The target was a nucleotidyltransferase domain-containing protein from Candidatus Desantisbacteria.

Target sequence: MKLFEEWQDRNEQGAKILKRCKAVLCDIVPNAELILYGSSARGKIDHESDIDILVLVNTLVDWNLTDTIRNAIYDISLEENVVISTIIREKSLWMSPDYCLLPLYQNINREGVMVK

Starting nanobody, numbered sequentially along the chain: EVQLVESGGGLVQAGDSLRLSCTASGRTLNNYFMAWFRQAPGKEREFVSVIRMSGGNTDYADSVRGRFSISADSAKNTVYLQMNSLKPEDTAVYYCAVNPDYIPGVGYLSRDYFHWGQGTQVTVSS

In silico complex, binder last:
Amino acid sequence: MKLFEEWQDRNEQGAKILKRCKAVLCDIVPNAELILYGSSARGKIDHESDIDILVLVNTLVDWNLTDTIRNAIYDISLEENVVISTIIREKSLWMSPDYCLLPLYQNINREGVMVK
Amino acid sequence: EVQLVESGGGLVQAGDSLRLSCTASGRTLNNYFMAWFRQAPGKEREFVSVIRMSGGNTDYADSVRGRFSISADSAKNTVYLQMNSLKPEDTAVYYCAVNPDYIPGVGYLSRDYFHWGQGTQVTVSS
């Protein structure tokens, strides 16, 4: 994965948005991990495409957690006038053998930016 | 609480058609994916089809592609599975399931789905 500090130096406004997301996620689930991936991770955040984020949690993913996270991220997306596309998974599922060979998993491992 | 109720199963002959329904209650599922899985006796649940409740993006298992068609009525919180040209190997209990998002390549994993209906039996005799 790429270093957040290096990505942040080229993406100050994007980093503010992602830090807001990270702060809200940690209020919902302590120790939640937030990973930026896709075109925004390779370049700059762009209003014409989704900001793609992966949320990894160490607890059961159910209806209430999913709704709470999505609503919080949606509120930020409205205030910042961006579109945020969110995948939410248990970290143990994401790290399982079923995921490790997927192009998406490998792309995130290579190009993803873990938000600090 | 969310409840998923499947209906439309039955006993039919090979070559016949059936239409399954799954209605969700207790919550609006507009931003969710709903899927059909099936389980034959002695086998693991296998993916059949998935749809985004709003937007209509779909995918199918290769074994049913071209014969089955999934559709949604998001206003009714209902997903449908139109099953044509049924074969004896389609005999199974069919379940609907919900996932907040779908990842191509792993959306066929039952572990990705956190809520399930009780199932409806489909039996296809030769």

All structures and effects on binding came from computational prediction, and none was measured.

In trial 1, the binder bearing P100G/D112V was predicted to stick to the target better than the starting design. In CDR3, Gly100 gave up proline's contact with target Thr66 but kept the backbone hydrogen bond to target Arg70. Asp112 had formed a salt bridge with target Arg89 and a hydrogen bond with target Tyr99, whereas Val112 only grazed them and target Leu93. Elsewhere, binder Arg27 gained a hydrogen bond to target Asn64, and binder Ile103 shifted from target Arg89 to Leu104. The loop may have settled more comfortably, though neither substitution could be credited alone. This variant became the baseline.

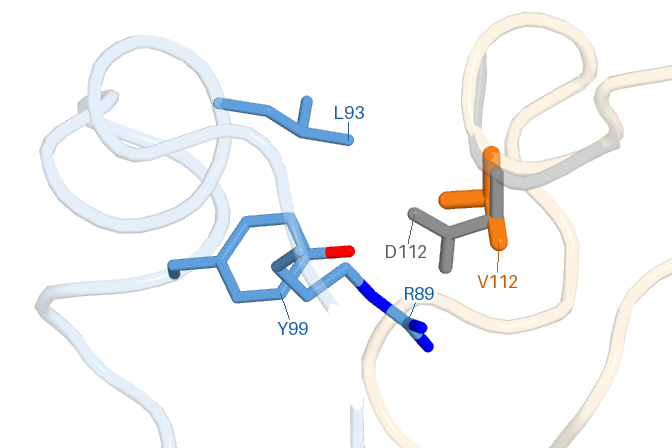
D112V beside target Arg89, Leu93 and Tyr99, with the old side chain in gray, the new one in orange and target residues in blue. These views use one predicted model apiece and draw its polar contacts as dashes; the text follows the consensus of the predictions, so the two can differ.

In trial 2, D101I/V112I appeared highly detrimental to predicted binding. The variant could not be placed reliably on the target. Binder Asp101 had rested against Ile87 and paired with Arg89, both on a target strand. Isoleucine cannot balance an arginine's charge, so this loss seemed a likelier cause than the extra carbon at the peripheral position 112.

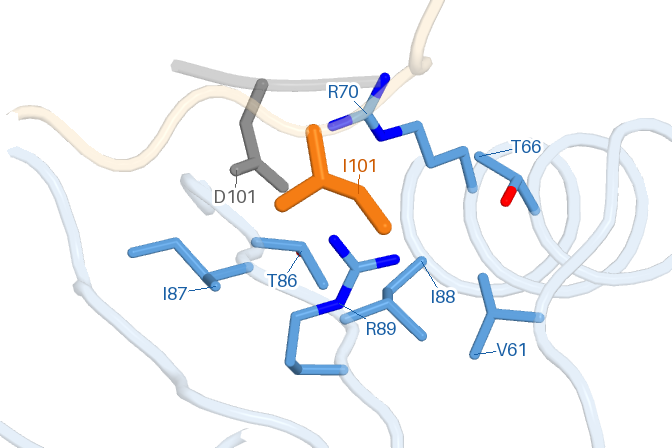
D101I with nearby target residues including Arg70, Ile87, Ile88 and Arg89.

In trial 3, modelled binding by the L29F/G105Y variant trailed that of the baseline. Phe29 in CDR1 lay against target Trp63, as leucine had, and Tyr105 in CDR3 turned glycine's faint contact with target Leu102 into real packing. Binder Arg27 lost its hydrogen bond to target Asn64. The added aromatic bulk brought no net benefit, possibly because the loop needed glycine's backbone freedom.

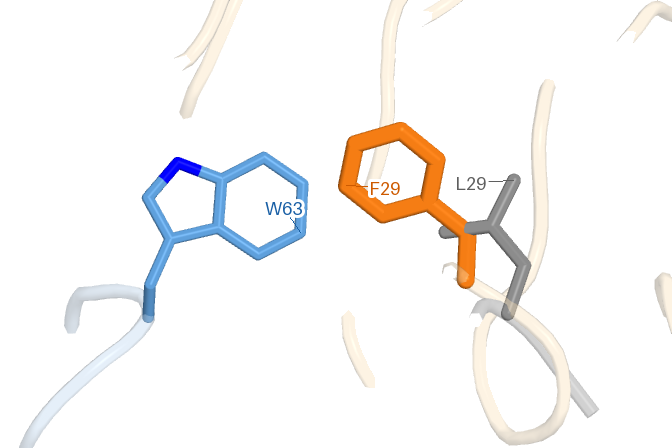
L29F beside target Trp63.

In trial 4, N31G/N99S made predicted binding stronger. Binder position 31 hydrogen-bonded to target Arg70 through its backbone, so glycine could do the same job as asparagine. Binder Ser99, like the asparagine before it, only brushed target Arg89. Binder Leu109 gained contact with target Tyr99, while the bond from binder Arg27 to target Asn64 disappeared. These small shifts did not clearly explain the gain. Both substitutions were carried into the baseline.

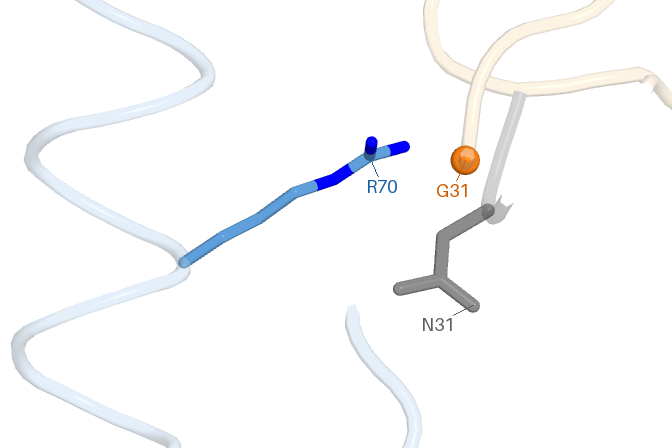
N31G beside target Arg70.

In trial 5, the binder with G31H/Y32R was predicted to underperform the baseline by a wide margin. His31 lost the backbone bond to target Arg70. Binder Tyr32 had lain against Trp63 and Thr66 on a target helix, hydrogen-bonding to Asp67 and the Trp63 backbone. Arg32 still touched Trp63, bonded to Thr66 and formed a salt bridge with Asp67, but it also brought a positive charge close to Arg70. That repulsion may have outweighed the new ion pair.

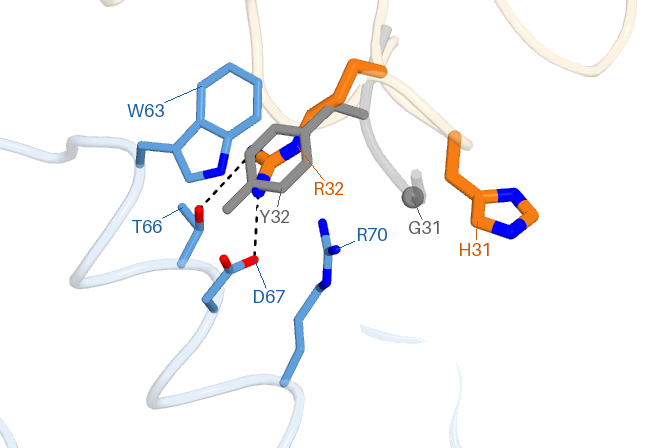
G31H/Y32R with target Trp63, Thr66, Asp67 and Arg70.

In trial 6, the binder bearing L109W/R111V was expected to stick about as well as the baseline, which was retained. In CDR3, Trp109 kept leucine's contact with target Asp98 but not with Tyr99. Val111 still lay against target Leu93, without arginine's salt bridge to Glu90 or hydrogen bond to Ser92. Those polar bonds may have been worth little, as is common where water competes for them. Alternatively, new contacts may have compensated, such as binder Val112 against target Arg89 and binder Phe114 against target Thr66.

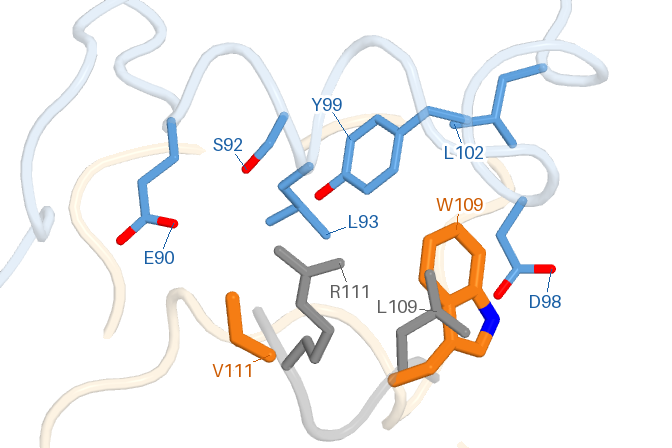
L109W/R111V with target Glu90, Ser92, Leu93, Asp98 and Tyr99.

In trial 7, V106P/F114H appeared very harmful to computed binding. No dependable binding arrangement emerged. In CDR3, Val106 had sat against target Tyr99 and Leu102, and Phe114 against target Asp62 and Trp63. Proline restricts the backbone, and histidine is a smaller, more polar partner for a tryptophan, so either could have been responsible.

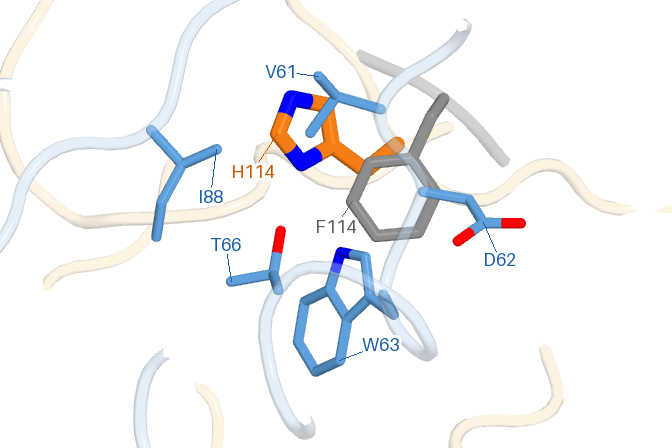
F114H with target Val61, Asp62, Trp63 and Thr66.

In trial 8, predicted binding by the Y102F/I103D variant fell far short of the baseline's. Binder Phe102 lost tyrosine's light touch on target Arg89, and binder Gly100 lost its bond to target Arg70. Asp103 occupied isoleucine's place against target Ile87 and Leu104. A carboxylate pressed against these nonpolar side chains would shed water without gaining a partner, a plausible cost, although the missing Tyr102 hydroxyl could also have mattered.

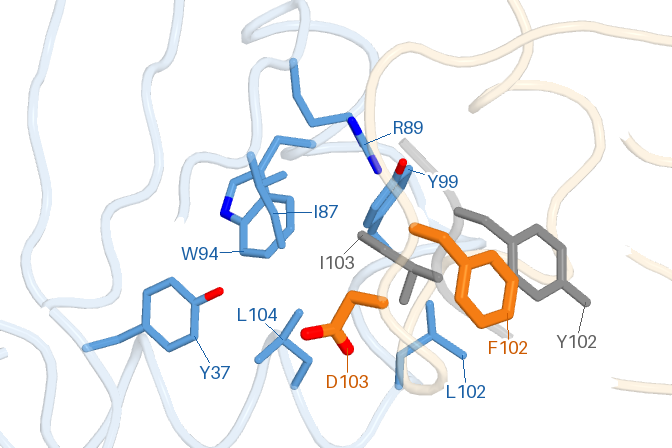
Y102F/I103D with target residues including Ile87, Arg89 and Leu104.

In trial 9, G100F/Y102L made modelled binding much weaker. Phe100 packed against target Thr66, Arg70 and Ile88, but without glycine's backbone bond to Arg70. Binder Gly31 also lost its bond to Arg70, and binder Tyr32 let go of target Thr66 and Asp67, which suggested that the new ring had pushed CDR1 aside. Binder Leu102 skimmed target Arg89 much as tyrosine had, so its share of the loss was unclear.

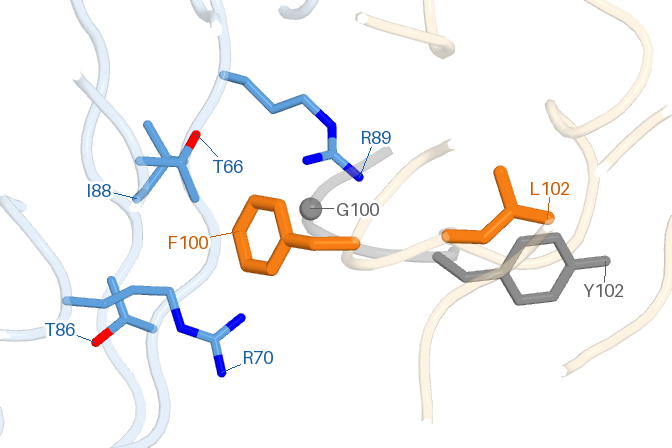
G100F/Y102L with target Thr66, Arg70, Ile88 and Arg89.

In trial 10, the binder with L29V/Y32V was predicted to underperform the baseline. Both CDR1 valines still touched target Trp63, but Val32 lacked tyrosine's hydrogen bonds and its contact with target Thr66. Binder Gly31 lost its bond to target Arg70, and binder Leu109 left target Tyr99. The shorter side chains probably covered the helix less well, and new contacts from binder Arg27 and Phe114 evidently did not make up for it.

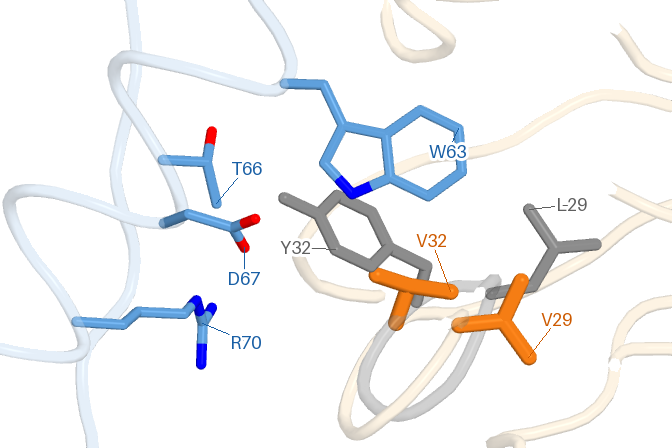
L29V/Y32V with target Trp63, Thr66, Asp67 and Arg70.

In trial 11, the binder bearing Y32L/V106D was predicted to hold the target about as well as the baseline, and it was not carried forward. Leu32 kept only the packing on target Trp63. Binder Val98 and His115 came away from that tryptophan, and binder Gly31 lost its bond to target Arg70. Meanwhile, Asp106 gave up valine's contact with target Leu102 but formed a salt bridge with target Arg89 and a hydrogen bond with target Tyr99. Unlike the aspartate at 103, this one had polar partners, which may have offset the losses around Trp63.

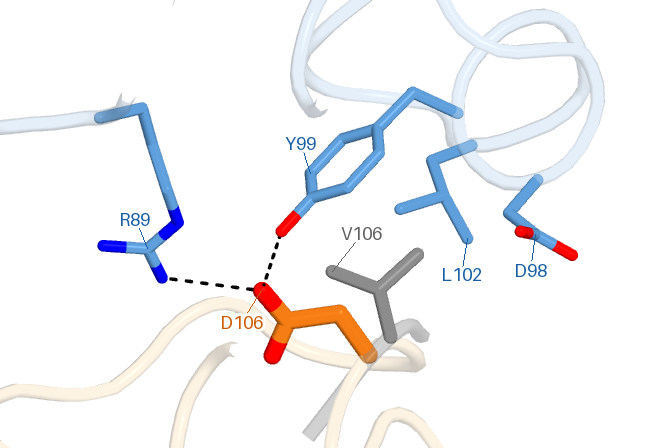
V106D with target Arg89, Asp98, Tyr99 and Leu102.

In trial 12, Y32N/D101I appeared severely detrimental to predicted binding. The model found no convincing position for the binder. In this baseline, binder Asp101 had paired with both target Arg70 and Arg89 and hydrogen-bonded to the backbone of target Ile88, none of which an isoleucine side chain can do. Asn32 also removed the ring that had covered target Trp63. Both variants containing D101I had now lost a defined pose, pointing to the aspartate as an anchor, though it was never changed alone.

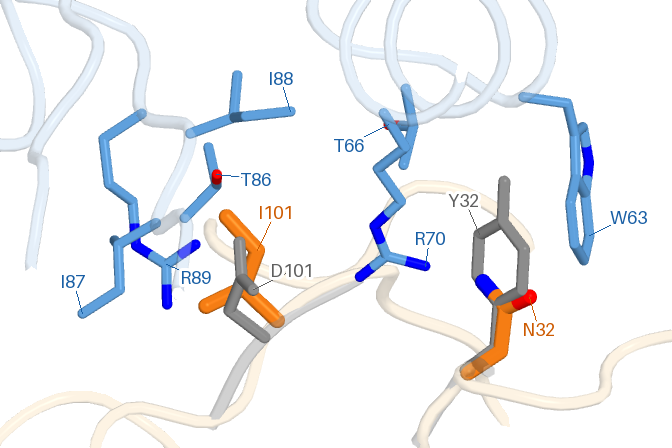
The Y32N/D101I variant laid onto the earlier design's pose, with target Trp63, Arg70, Ile88 and Arg89.

In trial 13, computed binding by the S99A/R111S variant trailed that of the baseline. Binder Ala99 lost serine's marginal contact with target Arg89, and binder Leu109 slipped off target Tyr99. Ser111 lacked arginine's bonds to target Glu90 and Ser92 and scarcely reached Leu93. Valine had lost the same bonds but kept the Leu93 contact in a variant that held level, so nonpolar packing may have mattered more than charge here.

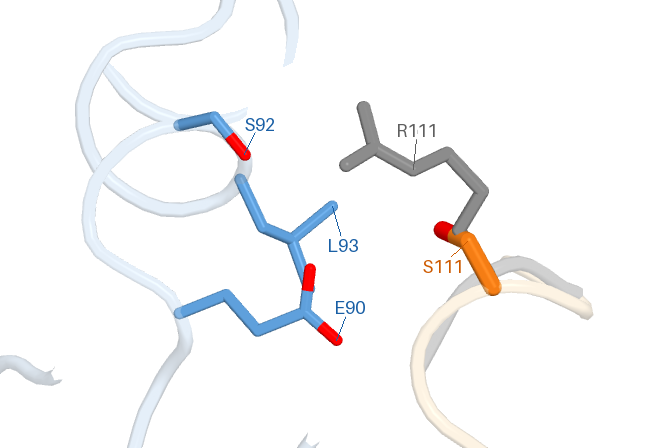
R111S with target Glu90, Ser92 and Leu93.

In trial 14, Y102W/V112A made predicted binding far weaker. Binder Trp102 had no stable contact with the target, and binder Ala112 lost valine's slight contact with target Arg89 while still grazing Leu93 and Tyr99. Such minor changes did not account for so large a drop. Every variant replacing binder Tyr102 had fared much worse, hinting that it supported the shape of CDR3, although each carried another substitution.

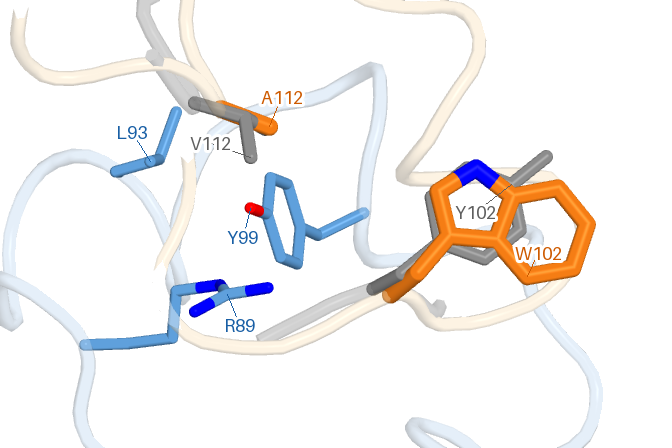
Y102W/V112A with target Arg89, Leu93 and Tyr99.

In trial 15, the binder with Y108V/F114S was expected to underperform the baseline greatly. Its placement on the target became uncertain. Binder Tyr108 had only just reached target Asp98, whereas binder Phe114 had sat against target Asp62 and Trp63. Serine, like histidine earlier, put a more polar group in place of that ring. The shared result suggested a need for a large hydrophobic side chain at 114, without ruling out a structural role for Tyr108.

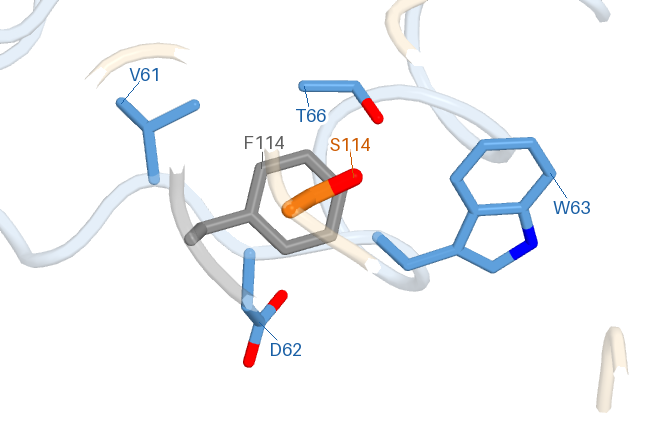
F114S with target Val61, Asp62, Trp63 and Thr66.

In trial 16, the binder bearing M34V/R52G was predicted to stick to the target better than the baseline. Neither position 34 in CDR1 nor position 52 in CDR2 made steady contact with the target, before or after. Binder Arg27 regained its hydrogen bond to target Asn64, and binder Tyr32 gained one to target Trp63. Binder Asp101 lost its bond to the target Ile88 backbone, and binder Leu109 left target Tyr99. The benefit was presumably indirect, perhaps through repositioning of CDR1. Both substitutions were kept.

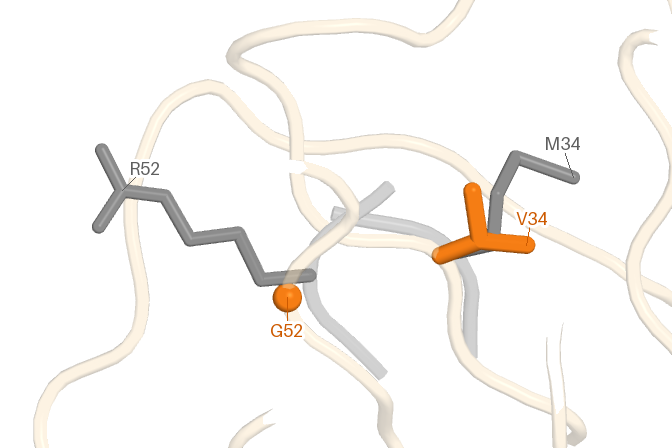
M34V/R52G, with no target residue close enough to be drawn.

This variant was the best overall. It carried N31G/M34V/R52G/N99S/P100G/D112V, had a confidently modelled interface and was predicted to bind far better than the starting design.

Final sequence: EVQLVESGGGLVQAGDSLRLSCTASGRTLNGYFVAWFRQAPGKEREFVSVIGMSGGNTDYADSVRGRFSISADSAKNTVYLQMNSLKPEDTAVYYCAVSGDYIPGVGYLSRVYFHWGQGTQVTVSS

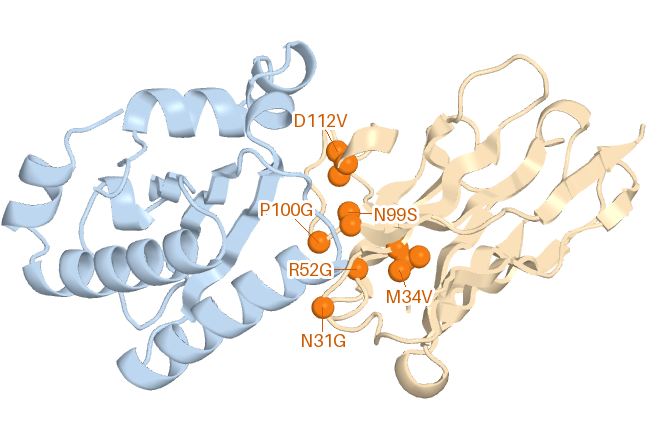
The whole final complex, with the target in pale blue, the binder in pale orange and side chains that differ from the start as orange spheres.

The predictions favored a binder that surrounded target Trp63 with nonpolar surface, supplied by Val2, Arg27, Leu29, Tyr32, Val98, Phe114 and His115. Among these, phenylalanine was preferred at 114, and tyrosine suited 32 because it could also hydrogen-bond to target Asp67, which paired with binder Arg27. Small residues at binder positions 31 and 100 left their backbones free to meet target Arg70. Along the target strand, the predictions favored an acidic residue at binder position 101 for Arg89, a hydrophobic one at 103 for Ile87 and Leu104, and retention of the intervening Tyr102.

The edge of the site seemed more tolerant. Binder position 106 accepted valine against target Tyr99 and Leu102 or aspartate toward target Arg89, and position 111 accepted arginine or valine, both of which covered target Leu93. Since substitutions always came in pairs, these assignments remained inferences. The predictions argued against positive charge near target Arg70, a carboxylate against target Ile87 and Leu104, a bulky ring at binder position 100 and a polar residue at 114. Every predicted improvement came from substitutions that mostly trimmed side chains while leaving the main anchors in place.